Biochemist: The target is a DUF5640 domain-containing protein from Bacilli.

Target sequence: MSCFAFFTIFLLTACGASTQDNLQSQKWNVVATNGEAYTASFGQDTITFTFAGISMGFSYSIDGDVLTMERQDSDEGPISFNIEKNSDEYTFTAQTEDVKDQYGDLTLSEAK

Starting minibinder: SEEEKEAKKAALASIFLNFTKMIKQYYRERIKEEEDEEEKEELREEKKRILQAIQQIFRAAYNAIN

Computed backbone of the complex, before any changes:
Amino acid sequence: MSCFAFFTIFLLTACGASTQDNLQSQKWNVVATNGEAYTASFGQDTITFTFAGISMGFSYSIDGDVLTMERQDSDEGPISFNIEKNSDEYTFTAQTEDVKDQYGDLTLSEAK
Amino acid sequence: SEEEKEAKKAALASIFLNFTKMIKQYYRERIKEEEDEEEKEELREEKKRILQAIQQIFRAAYNAIN
């Protein structure tokens, strides 16, 4: 009897990953309010931002509607954004003014 | 050679990333020291223009290696 309750809980957990799965499904054009622009590719635990063949890697995790990322080869601490989906776009809003000043708010649209 | 092109690209990437970091650190300190909100916004707009120009310059430099 306990095995069926376990399977039910397992299925509900699987439904909670749709945001990360959608981000991983394609590349994104990123425009930042700090004046920078990139393309982004979401792996399982790493975001790669690319500009003119130059790549920057961040480790990341998503918990609910919060993205936290950290630059892989830097002493900078983790930075966090609130995720909002608007039709076919995502907006990553910086959680602090310092993050907004350094990275900006990000708008992600489908890369073709 | 392809090995020389890749070395130039890696050097260019390092220069771009370090220069961008220096610009962001400079403006972070300048904005932090400024008390007037209007002057802070002028500094943010100046930083934005410089970061955009840096990306344009380095995109051109990177493409010239290919």

Structural biologist: All structures and binding outcomes here are model predictions, and experiments might show something different.

Biochemist: In the binder's first helix, K24 forms a salt bridge with target E36 and a hydrogen bond to the backbone of target Q102. Does K24Y render the binder less effective?

Structural biologist: Yes, it is predicted to be less effective, so the starting design remains the parent, the best so far. The tyrosine hydrogen-bonds to E36 and lies against both E36 and Q102, while binder K47 picks up a hydrogen bond to the Q102 backbone. These neutral contacts apparently cannot make up for the lost charge pair.

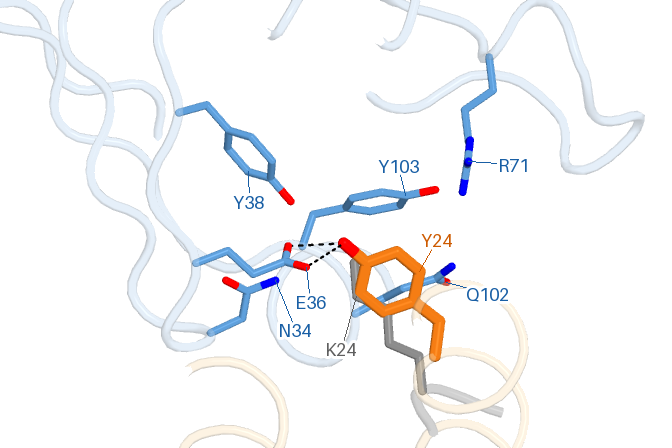
K24Y is shown with the old side chain in gray, the new one in orange and target residues, including E36 and Q102, in blue. In every panel, a dashed line is a polar contact in that particular model; the text follows the consensus of the predictions, so the two can differ.

Biochemist: F19, in the same helix, makes no lasting contact with the target. Could F19L give the binder a tighter hold?

Structural biologist: Yes, the modelled hold is tighter, and this variant becomes the parent. The leucine stays clear of the target too, so contacts don't explain the gain. Leucine favors helices and might suit the binder's own fold, but that is conjecture.

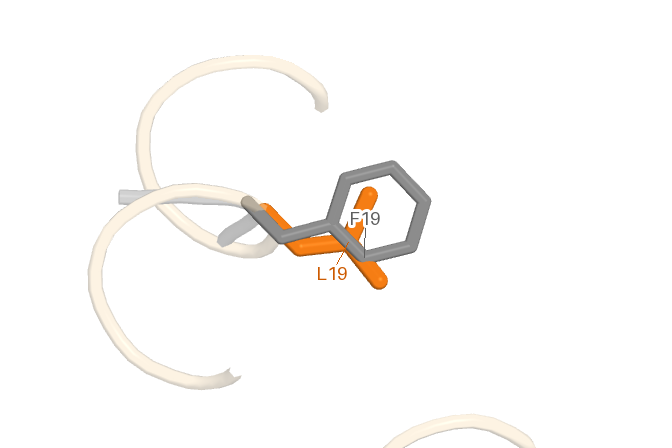
F19L is shown, with no target residue near enough to be drawn.

Biochemist: In this parent, binder K24 pairs with target E36, hydrogen-bonds to the backbone of target Q102 and rests against that residue. Does K24A hurt binding?

Structural biologist: Yes, it hurts predicted binding, and the lysine stays. Alanine touches target D101 and Q102 but offers neither a charge nor a side-chain hydrogen bond. Elsewhere, binder F58 settles against target F51, and binder L17 loses touch with target I54. As with tyrosine, the missing salt bridge is a likely cost.

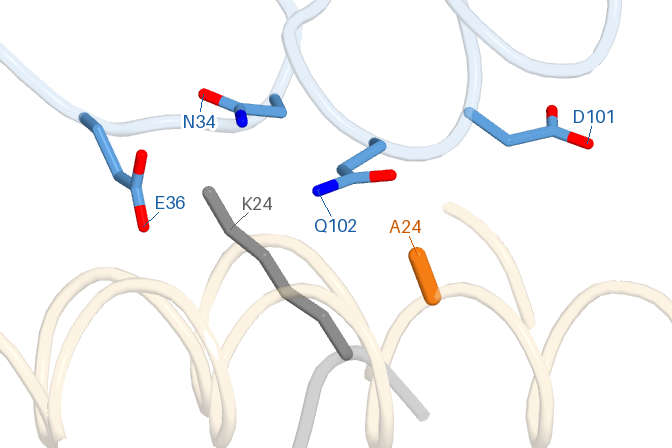
K24A is shown with target N34, E36, D101 and Q102.

Biochemist: The next variant combines F16Y and I23V in the first helix. Binder F16 lies against target F51 and I54, while I23 has no regular partner on the target. Does the pair reduce affinity?

Structural biologist: No, it raises the predicted affinity, and both changes are carried forward. Y16 keeps the contacts with F51 and I54, and V23 stays off the interface. Tyrosine preserves an aromatic ring against that hydrophobic patch, but no new contact accounts for the gain, and neither change can be credited alone.

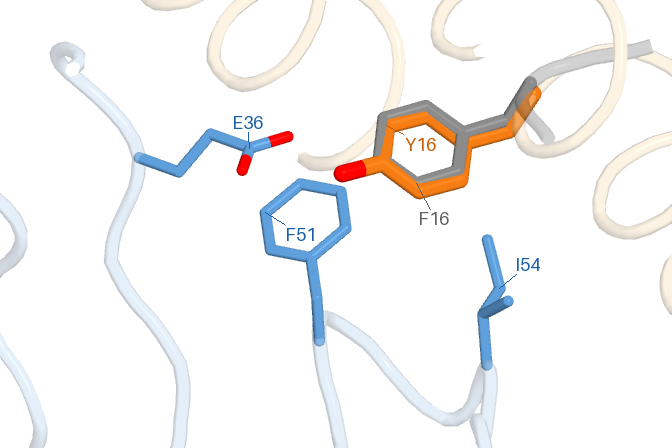
F16Y is shown with target E36, F51 and I54.

Biochemist: Binder A13, a turn earlier in that helix, also touches target I54. Claim: the A13I variant is a better binder than the parent. Agree or disagree?

Structural biologist: Disagree; it is predicted to bind far worse, so alanine stays. The isoleucine still touches target I54, but binder L17 no longer does. The fit is probably close here, and a bulky, branched side chain may push the helix away. Matching one hydrophobic group with another helps only where there is room.

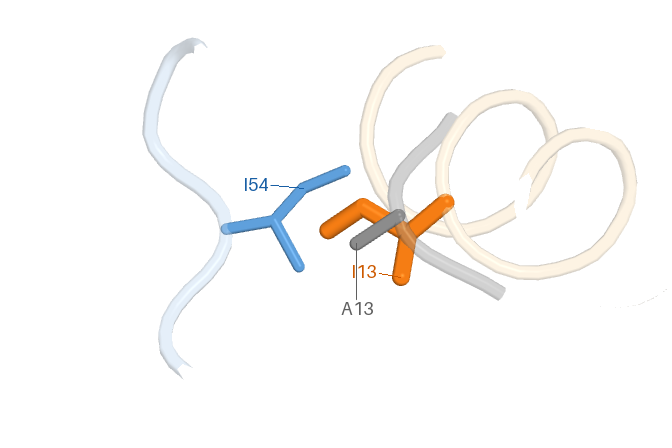
A13I is shown with target I54.

Biochemist: In the binder's second helix, F58 only grazes target F51. What happens to binding with F58G?

Structural biologist: Predicted binding stays about level, and the parent is kept. The glycine also has only marginal contact with F51. Since the whole ring can go with little effect, it probably contributes little to the interface. Glycine does tend to destabilize helices, so I wouldn't read this as a recommendation.

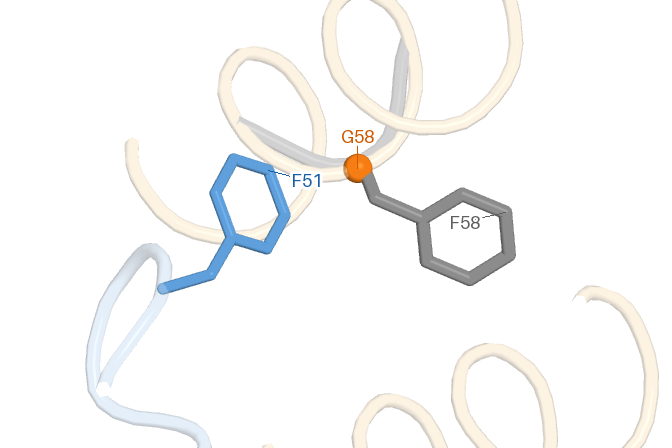
F58G is shown with target F51.

Biochemist: Binder K24 still has its salt bridge to target E36. Does K24R render the binder less effective?

Structural biologist: Yes, far less effective in the prediction, and lysine is retained. Arginine keeps the salt bridge and leans on target Q102, and binder R28 gains contact with target D98. However, the new side chain also comes close to target R71, another positive charge, and repulsion is a plausible cause. Taken with tyrosine and alanine, this suggests that the site needs a positive group that reaches E36 without crowding R71.

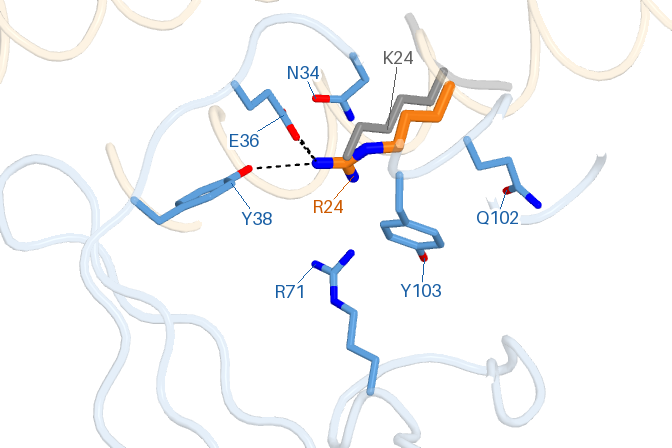
K24R is shown with nearby target residues, including E36, R71 and Q102.

Biochemist: Binder Y16 sits against target F51 and I54. Could Y16W give a tighter hold?

Structural biologist: No, the computed hold is looser, so tyrosine stays. Tryptophan keeps both neighbors and also reaches target Y38 and M56, so the loss is not for want of contact. Perhaps the double ring fits awkwardly where the single ring of phenylalanine or tyrosine sits comfortably.

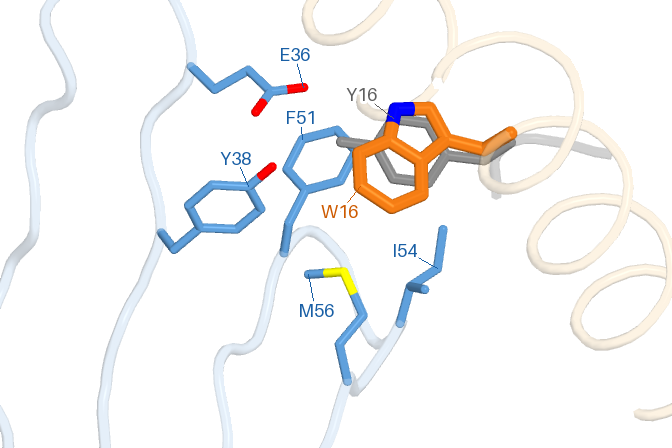
Y16W is shown with target E36, Y38, F51, I54 and M56.

Biochemist: K47, in the binder's second helix, hydrogen-bonds to the backbone of target D101. Does K47L hurt binding?

Structural biologist: No, it is predicted to help, and this variant is the new parent. Leucine gives up that bond and only brushes D101. Meanwhile, binder K24 nestles against target Q102 and gains a hydrogen bond to it through its own backbone. The benefit may therefore be indirect, with leucine letting that part of the interface seat more closely.

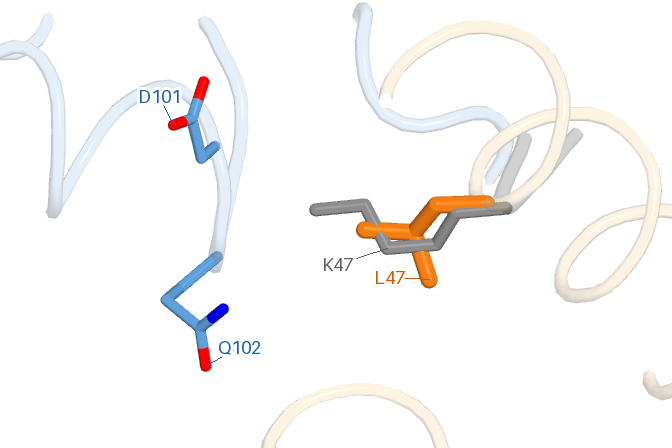
K47L is shown with target D101 and Q102.

Biochemist: Now take R28Y together with L47M. R28, in the binder's first helix, forms a salt bridge with target D98 and lies against target Q102, while L47 just brushes target D101. Does the pair reduce affinity?

Structural biologist: Yes, the predicted affinity falls, and neither change is kept. Y28 hydrogen-bonds to D98 and touches it and Q102, but the charge pair is gone. M47 only skims target N34 and D101. Binder K24 also loses its hydrogen bonds with Q102, and binder R44 no longer rests against D101. The polar network seems to loosen, though the blame can't be assigned to either change alone.

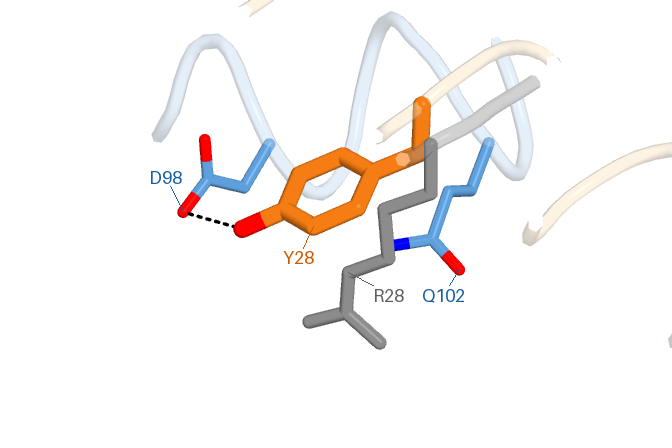
R28Y is shown with target D98 and Q102.

Biochemist: Binder A53, in the second helix, has no consistent contact with the target. Claim: the A53E variant binds better than the parent. Agree or disagree?

Structural biologist: Disagree; it is predicted to be about equal, and the parent stands. The glutamate finds no partner on the target either, which probably explains why the added charge matters so little.

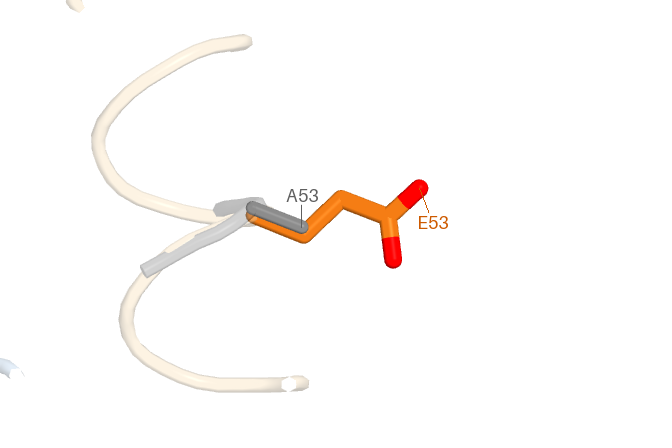
A53E is shown, with no target residue within drawing range.

Biochemist: D36 lies in the loop between the binder's helices, off the interface. What happens to binding with D36S?

Structural biologist: Binding is expected to stay level, so the change is not adopted. Serine doesn't engage the target either. Removing a negative charge here seems to make little difference, presumably because it was interacting with nothing across the interface.

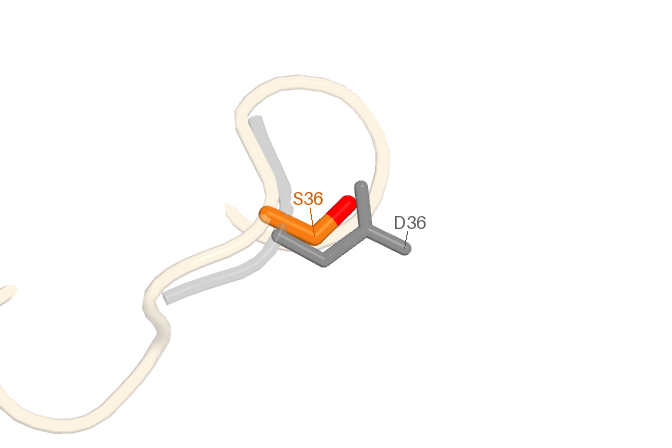
D36S is shown, with no target residue close enough to appear.

Biochemist: R44, in the binder's second helix, forms salt bridges with target E97 and D101 and rests against D101. Does R44Y render the binder less effective?

Structural biologist: Yes, it is modelled as less effective, and arginine stays. Tyrosine hydrogen-bonds to both acidic residues and still lies against D101. The partners are the same but the positive charge is gone, which suggests that this acidic helix of the target prefers a countercharge to a neutral hydroxyl.

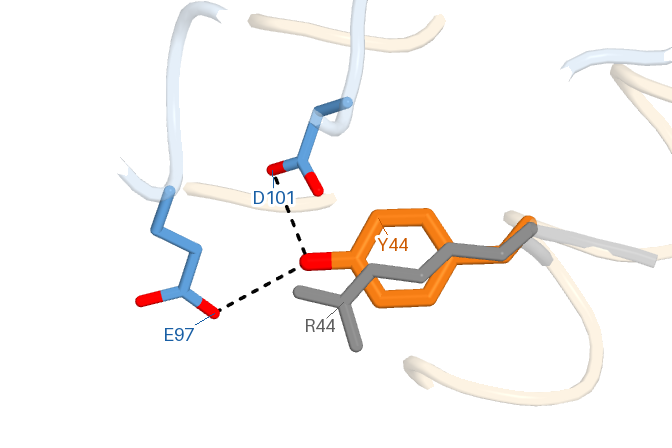
R44Y is shown with target E97 and D101.

Biochemist: Binder L17, in the first helix, makes hydrophobic contact with target I54 and M56. Could L17K give a tighter hold?

Structural biologist: No, the predicted hold stays similar, and the parent is unchanged. Lysine gives up I54, still lies along M56 and hydrogen-bonds to the backbone of target S55. Binder Y16 also gains a hydrogen bond to target Y38, and binder R28 gains contact with target D98. These may offset the loss, with lysine's hydrocarbon stem partly standing in for leucine.

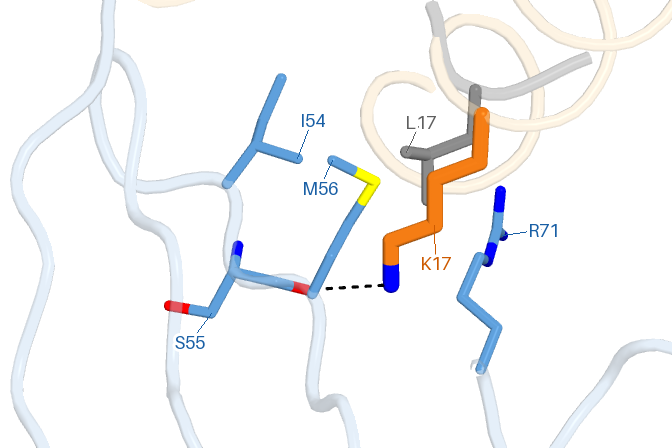
L17K is shown with target I54, S55, M56 and R71.

Biochemist: The binder's own I54 and N63, both in the second helix, make no sustained contact with the target. Does I54V combined with N63D hurt binding?

Structural biologist: No, predicted binding is essentially unchanged, and neither change is carried forward. V54 and D63 also stay off the interface, which fits the neutral result, although only the combination is assessed.

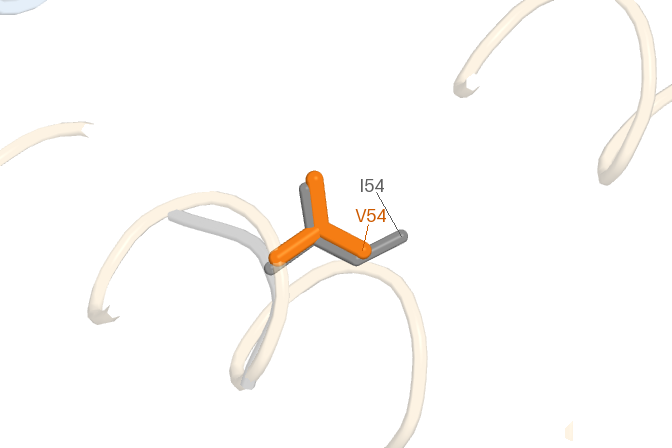
The binder's I54V change is shown, with no target residue near enough to be drawn.

Biochemist: Binder Q52, in the same helix, rests against target G35. Does Q52W reduce affinity?

Structural biologist: No, it leaves the predicted affinity about where it is, so glutamine stays. Tryptophan makes only glancing contact with G35, while binder R28 gains a hydrogen bond to target Q102. The large ring apparently finds no pocket to fill here.

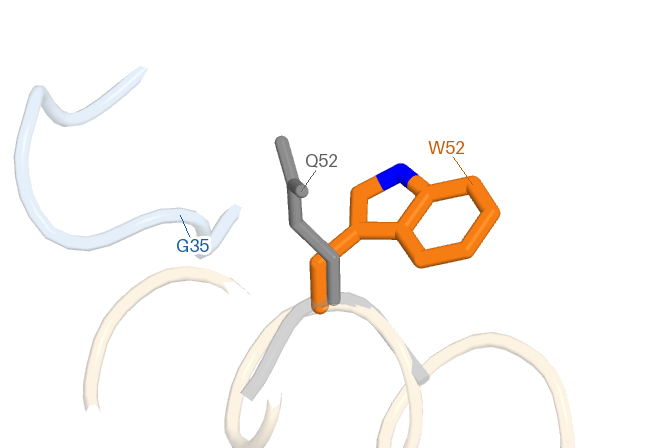
Q52W is shown with target G35.

Biochemist: Which design comes out best overall?

Structural biologist: The one carrying F16Y, F19L, I23V and K47L. It is predicted to bind far better than the starting design, and its interface is modelled with confidence.

Final sequence: SEEEKEAKKAALASIYLNLTKMVKQYYRERIKEEEDEEEKEELREELKRILQAIQQIFRAAYNAIN

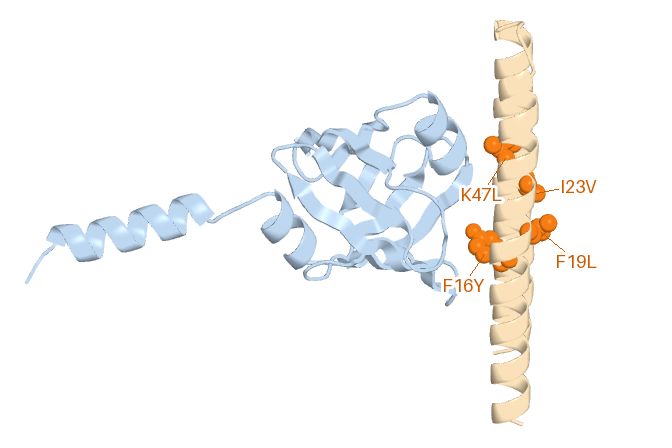
The whole final complex is shown with the target in pale blue, the binder in pale orange and the side chains that differ from the start as orange spheres.

Biochemist: So what does this target want from a binder?

Structural biologist: The predictions favor a close hydrophobic fit on one side and well-placed positive charges on the other. Against target F51, I54 and M56, they favor a small residue at binder position 13 and a single aromatic ring at 16, while 17 accepts leucine or lysine. On the acidic side, they favor lysine at binder position 24 for target E36 and Q102, and arginine at 44 for target E97 and D101. Arginine at 28 pairs with target D98, though the evidence for needing it comes only from a double change. Leucine is preferred to lysine at 47 and to phenylalanine at 19, though neither leucine makes substantial target contact.

Binder K48, L51, Q55, R59 and Y62 complete the interface, along target N34 to A37 and F51 to I54, but no variant probes their preferences. Binder positions 36, 52, 53 and 58 tolerate the changes tried. The predictions argue against extra bulk at 13 or 16, arginine at 24 near target R71, and trading the salt bridges at 24 or 44 for neutral contacts.